An arginine on a strand of the target meets the antibody's third heavy-chain loop through charge, packing and hydrogen bonds. The target is a Rho-binding antiterminator from Piscirickettsiaceae, and the binder is an Fv, numbered sequentially along each chain. Every structure and verdict here comes from calculation, not measurement.

Target: MPIACDLYSQLELAAMRGQTVELYANNDLRYRGPISTLATEKGKEYLVTPEQQKIPLEEIDRIETLN

Starting design: VH: EVQLQQSGAELVKPGASVKLSCTASGFTFLDTVMHWVKQRPEQGLEWIGRIIPANGSTRYDPKFQGKATITADTSSNSAYLQVSSLTSEDTAVYYCAREDVGLMGMDYWGQGTSVTVSS VL: DIQMTQTTSSLSASLGDRVTISCRASQDVSNYLNWYQQKPDGTVKLLIYYTSNLHSGVPSRFSGSGSGTDYSLTISNLEQEDVATYFCQQYRRRTLTFGGGTKLEIK

Backbone model:
């Protein structure tokens, strides 16, 4: 399932604010850390880490900002 | 120097409530997650819940939902745990612990607060 | 919720020994697993985070390993200061859970 637009917008704000986030899919932690940027490739959304790892946003249904 | 100073020991009666405090110094309180952990006598560690001081968001183990209330006061760099409707099963040491947002673990713990529930 | 099991509740070993403490999860925790040390006086410290990373200031004789549901803490060259109870803890889920602990004694 693609990430909901309101959650994607929250990630955009967190990235601009330099905040640390947690991403969940069905209560499972999928990522915790900072955001370098958000990207779309072949119709799929990703969170890009400072280490240039791509974290898929598919199935993400909850985020937390930690600071 | 990172410090978490917890409030003193409590002797309380069944049915009452208690509010424990944890005061932080030596780090940026708003860049942390504050946890509370219970340890019954000669037992293991049991996670109660946590608060994110930056936005007030809380989460609890379902076993403590309605039993425990976690709050924070950013002006005093303090976190609080209130435990209600006390029974003998609430007799324990209660720890606060911080988790830096850049880490994935409770890297500093307070000294613990002993709560004894007796009639 | 994910249950964490440390089947060995106490362990006795000699100075200089290598000891391994096991931790099993009821379901996959994908390396979201930490180890803590609780000294007899109650002091608790983070040892290992994310399965195998040493927290700052932790001696290199401590190491962690594992994947999926099975995880281990290894202490090489056991020292007197290592007398403590060791707890694993998962954070794969939003409800965090600890193992029951393994008490280490020096004979």

Each design is compared with the working design, the best so far, and only favored mutations carry forward.

## Design 1

Heavy Glu99 forms a salt bridge with that arginine, target Arg32. What does Glu99 to Trp do?

Prediction: The calculation strongly disfavors it and finds no reliable pose. A bulky, neutral ring probably suits the arginine poorly.

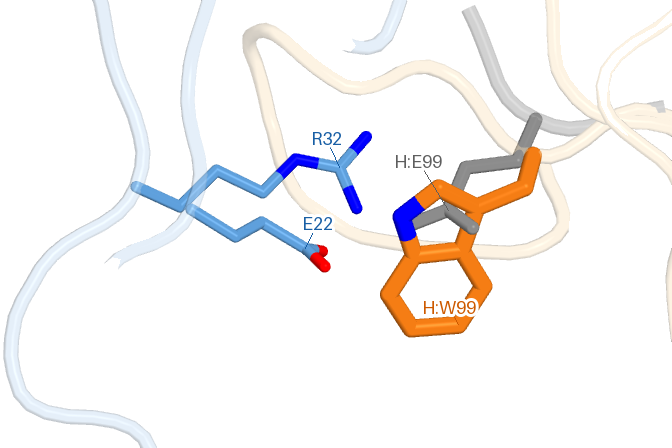
Heavy Glu99 to Trp, overlaid on the earlier pose, with the old side chain gray, the new orange, and target Glu22 and Arg32 blue. Only one of the repeated predictions is pictured each time, with dashes for its possible hydrogen bonds; the text counts only contacts that most of the models share.

## Design 2

Heavy Asp31 hydrogen-bonds to target Asn67. How does Asp31 to Leu fare?

Prediction: It is disfavored. Leucine rests against Asn67, but packing apparently cannot replace the hydrogen bond.

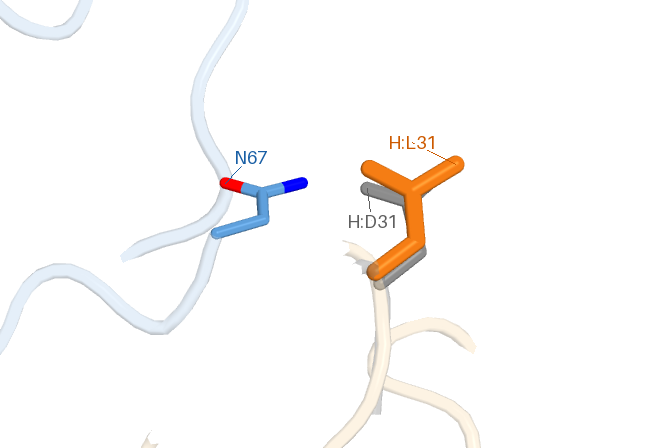
Heavy Asp31 to Leu beside target Asn67.

## Design 3

What if heavy Glu99 to Asp shortens the acid paired with target Arg32?

Prediction: This is strongly disfavored, with no dependable pose. The shorter acid may struggle to reach from the loop as it stands.

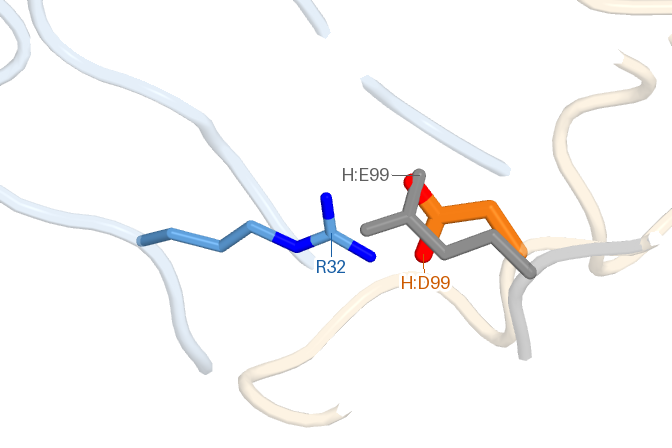
Heavy Glu99 to Asp, overlaid near target Arg32.

## Design 4

Light Tyr32 lies against target Leu29. What follows from Tyr32 to Gly?

Prediction: The design is heavily disfavored and its placement uncertain. Removing the ring likely strips hydrophobic cover from the leucine.

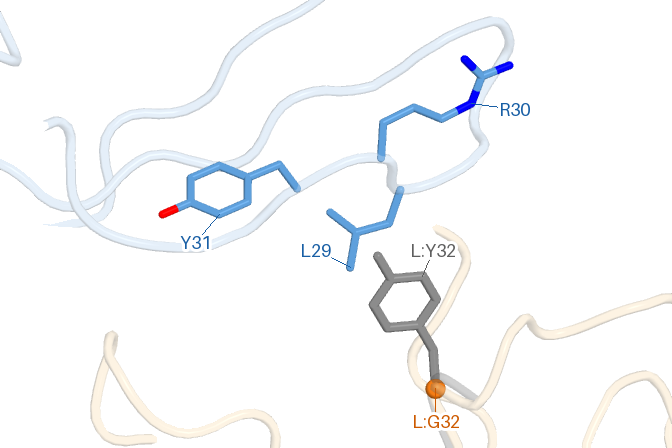
Light Tyr32 to Gly, overlaid near target Leu29, Arg30 and Tyr31.

## Design 5

Heavy Glu99 pairs with target Arg32, while light Arg94 contacts target Tyr24 and Arg62 and hydrogen-bonds to Asn27. What about Glu99 to Tyr with Arg94 to Gln?

Prediction: The pair is strongly disfavored, and no trustworthy pose emerges. Losing the acid could explain it, though neither mutation is isolated.

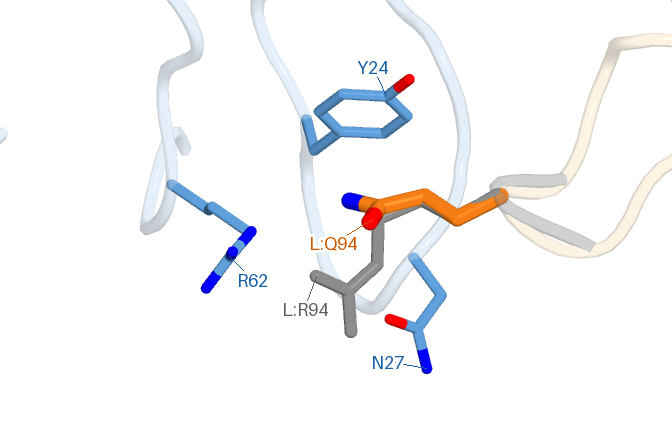
Light Arg94 to Gln, overlaid near target Tyr24, Asn27 and Arg62.

## Design 6

Heavy Gly102 has no consistent target contact, and light Tyr32 covers target Leu29. How do Gly102 to Tyr and Tyr32 to Phe fare?

Prediction: The calculation favors them, and both enter the working design. Heavy Tyr102 hydrogen-bonds to target Asn67, and light Phe32 covers the leucine without a hydroxyl. Either could supply the gain.

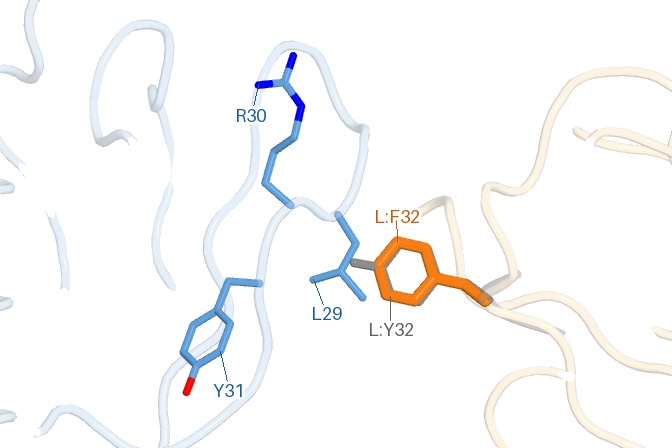
Light Tyr32 to Phe beside target Leu29, Arg30 and Tyr31.

## Design 7

Heavy Tyr102 bonds to target Asn67, and light Arg94 leans on target Tyr24 and Arg62. What do Tyr102 to Asp and Arg94 to Lys do?

Prediction: They are disfavored. Lysine keeps those contacts and heavy Arg59 gains a hydrogen bond to target Tyr24, but aspartate only grazes target Thr20. Losing the tyrosine may matter, although lysine could share the blame.

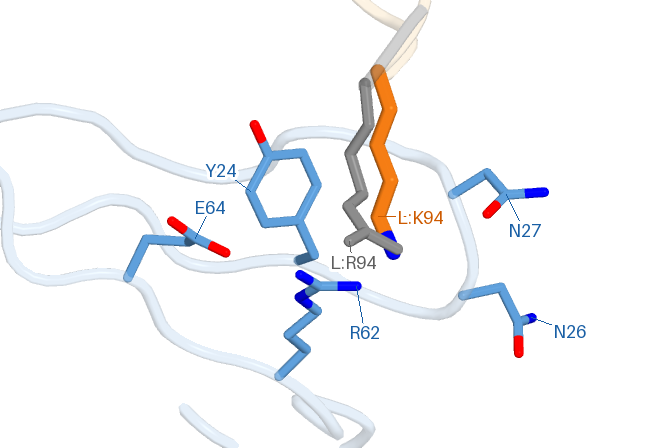
Light Arg94 to Lys near target Tyr24, Asn27 and Arg62.

## Design 8

Target Arg32 meets both the acid of heavy Glu99 and the backbone of heavy Leu103. What happens with Glu99 to Asp plus Leu103 to Gly?

Prediction: This combination is favored and becomes the working design. The salt bridge and backbone hydrogen bond persist, though heavy Tyr102 loses its bond to target Asn67. Since aspartate alone fares badly in Design 3, glycine's flexibility may help it reach, but the Design 6 mutations are now present too.

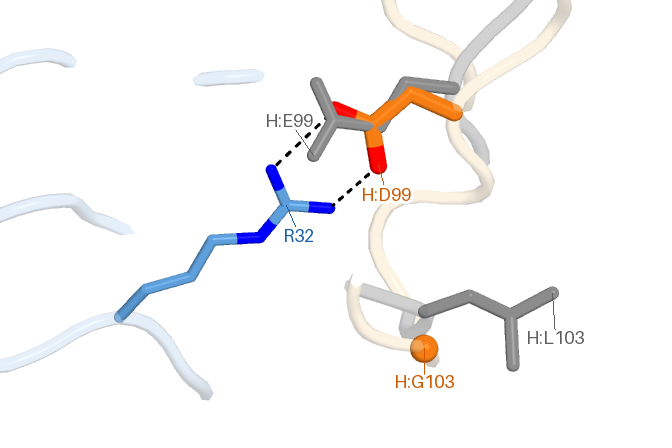
Heavy Glu99 to Asp and Leu103 to Gly beside target Arg32.

## Design 9

Heavy Thr32 brushes target Leu66, and heavy Tyr102 brushes target Thr20 and Asn67. What comes of Thr32 to Arg with Tyr102 to Phe?

Prediction: The calculation strongly disfavors them. Both new residues make only glancing contact. Heavy Arg59 gains a salt bridge to target Glu64, but hydrogen bonds to target Thr20, Arg32 and Asn67 disappear, suggesting that one or both mutations shift the loops.

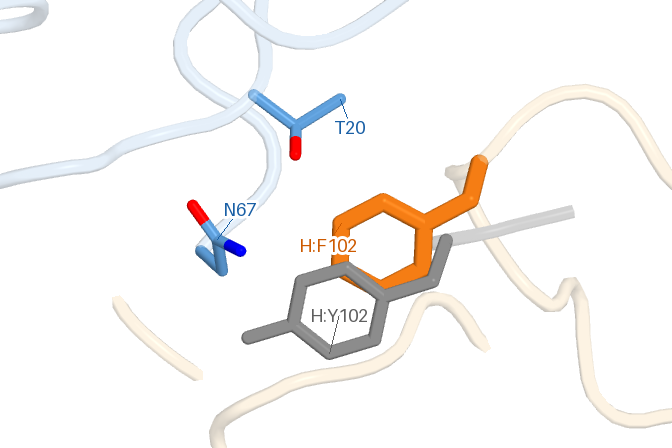
Heavy Tyr102 to Phe near target Thr20 and Asn67.

## Design 10

Heavy Val101 nestles among target Thr20, Leu66 and Asn67, while light Arg93 touches target Asn27 and pairs with Asp28. How do Val101 to His and Arg93 to Asp fare?

Prediction: They are heavily disfavored, leaving the pose unresolved. Crowding by histidine and repulsion between acids are both plausible causes.

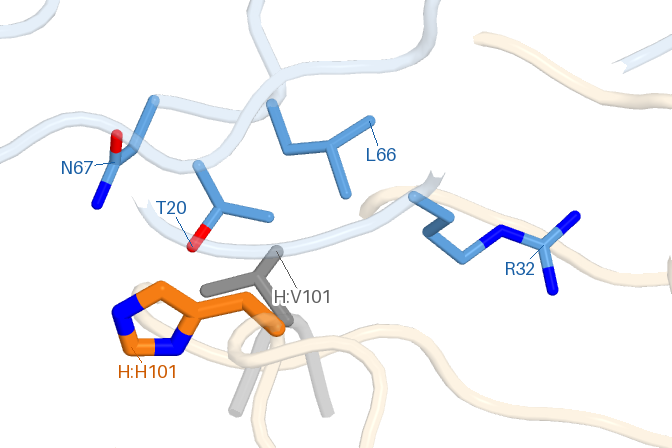
Heavy Val101 to His near target Thr20, Arg32, Leu66 and Asn67.

## Design 11

Light Arg92 forms a salt bridge with target Asp28 and a backbone hydrogen bond with target Leu29. What does Arg92 to Asp do?

Prediction: The reversal is strongly disfavored and gives no reliable complex. The facing acids probably repel.

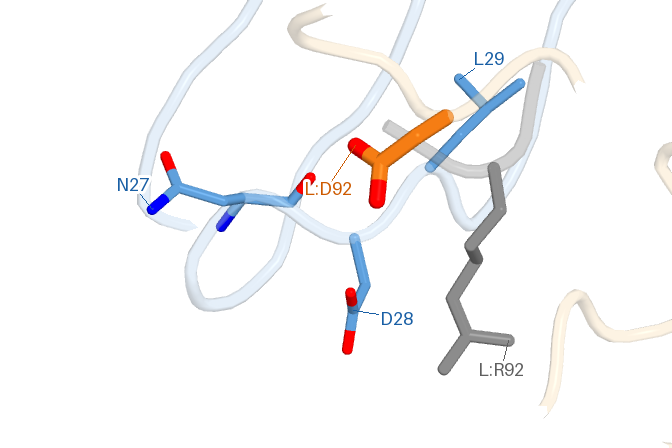
Light Arg92 to Asp, overlaid near target Asn27, Asp28 and Leu29.

## Design 12

Heavy Leu30 skims target Leu66 and Asn67, and light Arg92 pairs with target Asp28. What about Leu30 to Val with Arg92 to Ser?

Prediction: These are strongly disfavored. Valine skims only Asn67, and serine keeps the backbone bond but not the salt bridge. Contacts appear at target Glu22, Tyr24 and Pro34, while hydrogen bonds to target Thr20, Arg32 and Asn67 vanish. The lost charge is a likely cause, though valine may contribute.

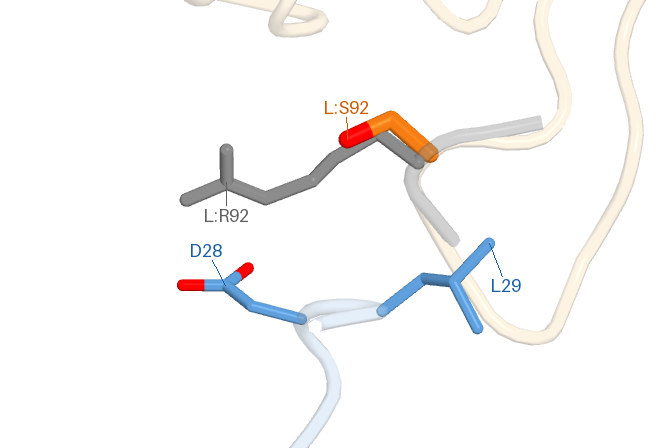
Light Arg92 to Ser beside target Asp28 and Leu29.

## Design 13

Heavy Ser57 just reaches target Glu64. What follows from Ser57 to Lys?

Prediction: It is favored by the calculation and joins the working design. Lysine itself still hardly meets Glu64, but heavy Arg50 and Arg59 gain salt bridges to target Glu22, and Arg59 hydrogen-bonds to target Tyr24. Light Arg94 loses its bond to target Asn27. The benefit seems indirect, perhaps from added positive charge drawing the loop toward these acids.

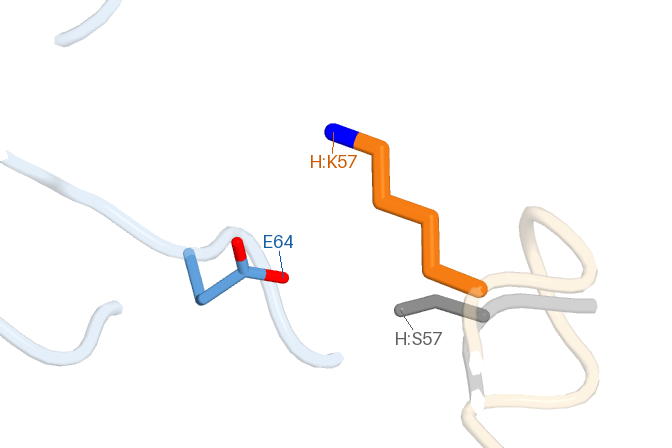
Heavy Ser57 to Lys near target Glu64.

## Design 14

Heavy Val101 sits against target Thr20, Leu66 and Asn67, its backbone bonded to Thr20. How does Val101 to Trp fare?

Prediction: The calculation disfavors it by a wide margin. Tryptophan still touches Thr20 and Leu66, but hydrogen bonds to target Thr20, Arg32 and Asn67 are lost. Its bulk probably displaces the loop.

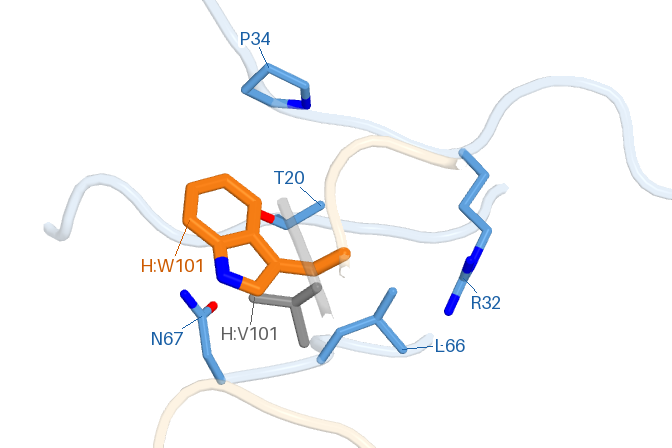
Heavy Val101 to Trp near target Thr20, Arg32, Leu66 and Asn67.

## Design 15

Light Arg93 touches target Asn27 and pairs with Asp28, while light Arg94 lies along target Tyr24 and the like-charged Arg62. What do Arg93 to Val and Arg94 to Trp do?

Prediction: They are strongly disfavored, with no settled pose. The lost salt bridge or added bulk may outweigh any relief from repulsion.

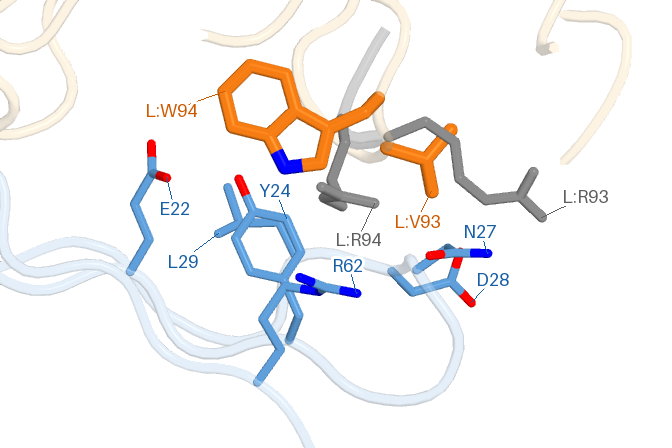
Light Arg93 to Val and Arg94 to Trp, overlaid near target Tyr24, Asn27, Asp28 and Arg62.

## What this target wants

The best overall is Design 13, which the calculation strongly favors over the start and models with confidence. It carries heavy Ser57 to Lys, Glu99 to Asp, Gly102 to Tyr and Leu103 to Gly, plus light Tyr32 to Phe.

Final design: VH: EVQLQQSGAELVKPGASVKLSCTASGFTFLDTVMHWVKQRPEQGLEWIGRIIPANGKTRYDPKFQGKATITADTSSNSAYLQVSSLTSEDTAVYYCARDDVYGMGMDYWGQGTSVTVSS VL: DIQMTQTTSSLSASLGDRVTISCRASQDVSNFLNWYQQKPDGTVKLLIYYTSNLHSGVPSRFSGSGSGTDYSLTISNLEQEDVATYFCQQYRRRTLTFGGGTKLEIK

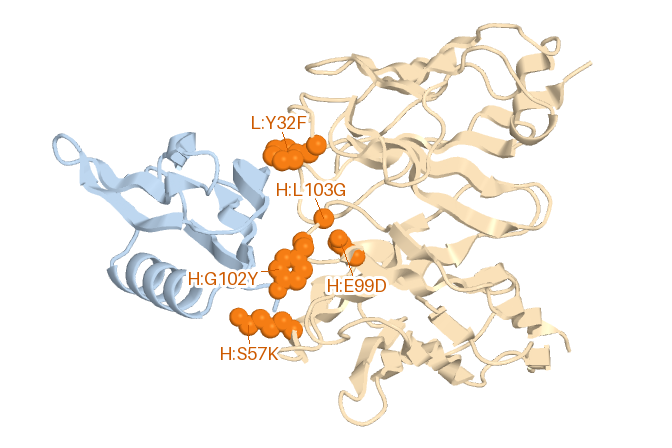
The final complex, with the target pale blue, the binder pale orange and mutated side chains as orange spheres.

On the heavy chain, the predictions favor an acid at 99 facing target Arg32, with aspartate favored only alongside Gly103 and the earlier retained mutations. They also favor compact Val101 against target Thr20 and Leu66, a hydrogen-bonding side chain at 31 for target Asn67, and positive residues at 50, 57 and 59 near target Glu22 and Glu64.

On the light chain, they favor an aromatic ring at 32 over target Leu29 and arginine at 92 for target Asp28. Keeping light Arg93 and Arg94 also looks preferable, though that evidence comes from paired mutations. The predictions argue against large rings at heavy 99 or 101, glycine at light 32, and acids facing target Asp28.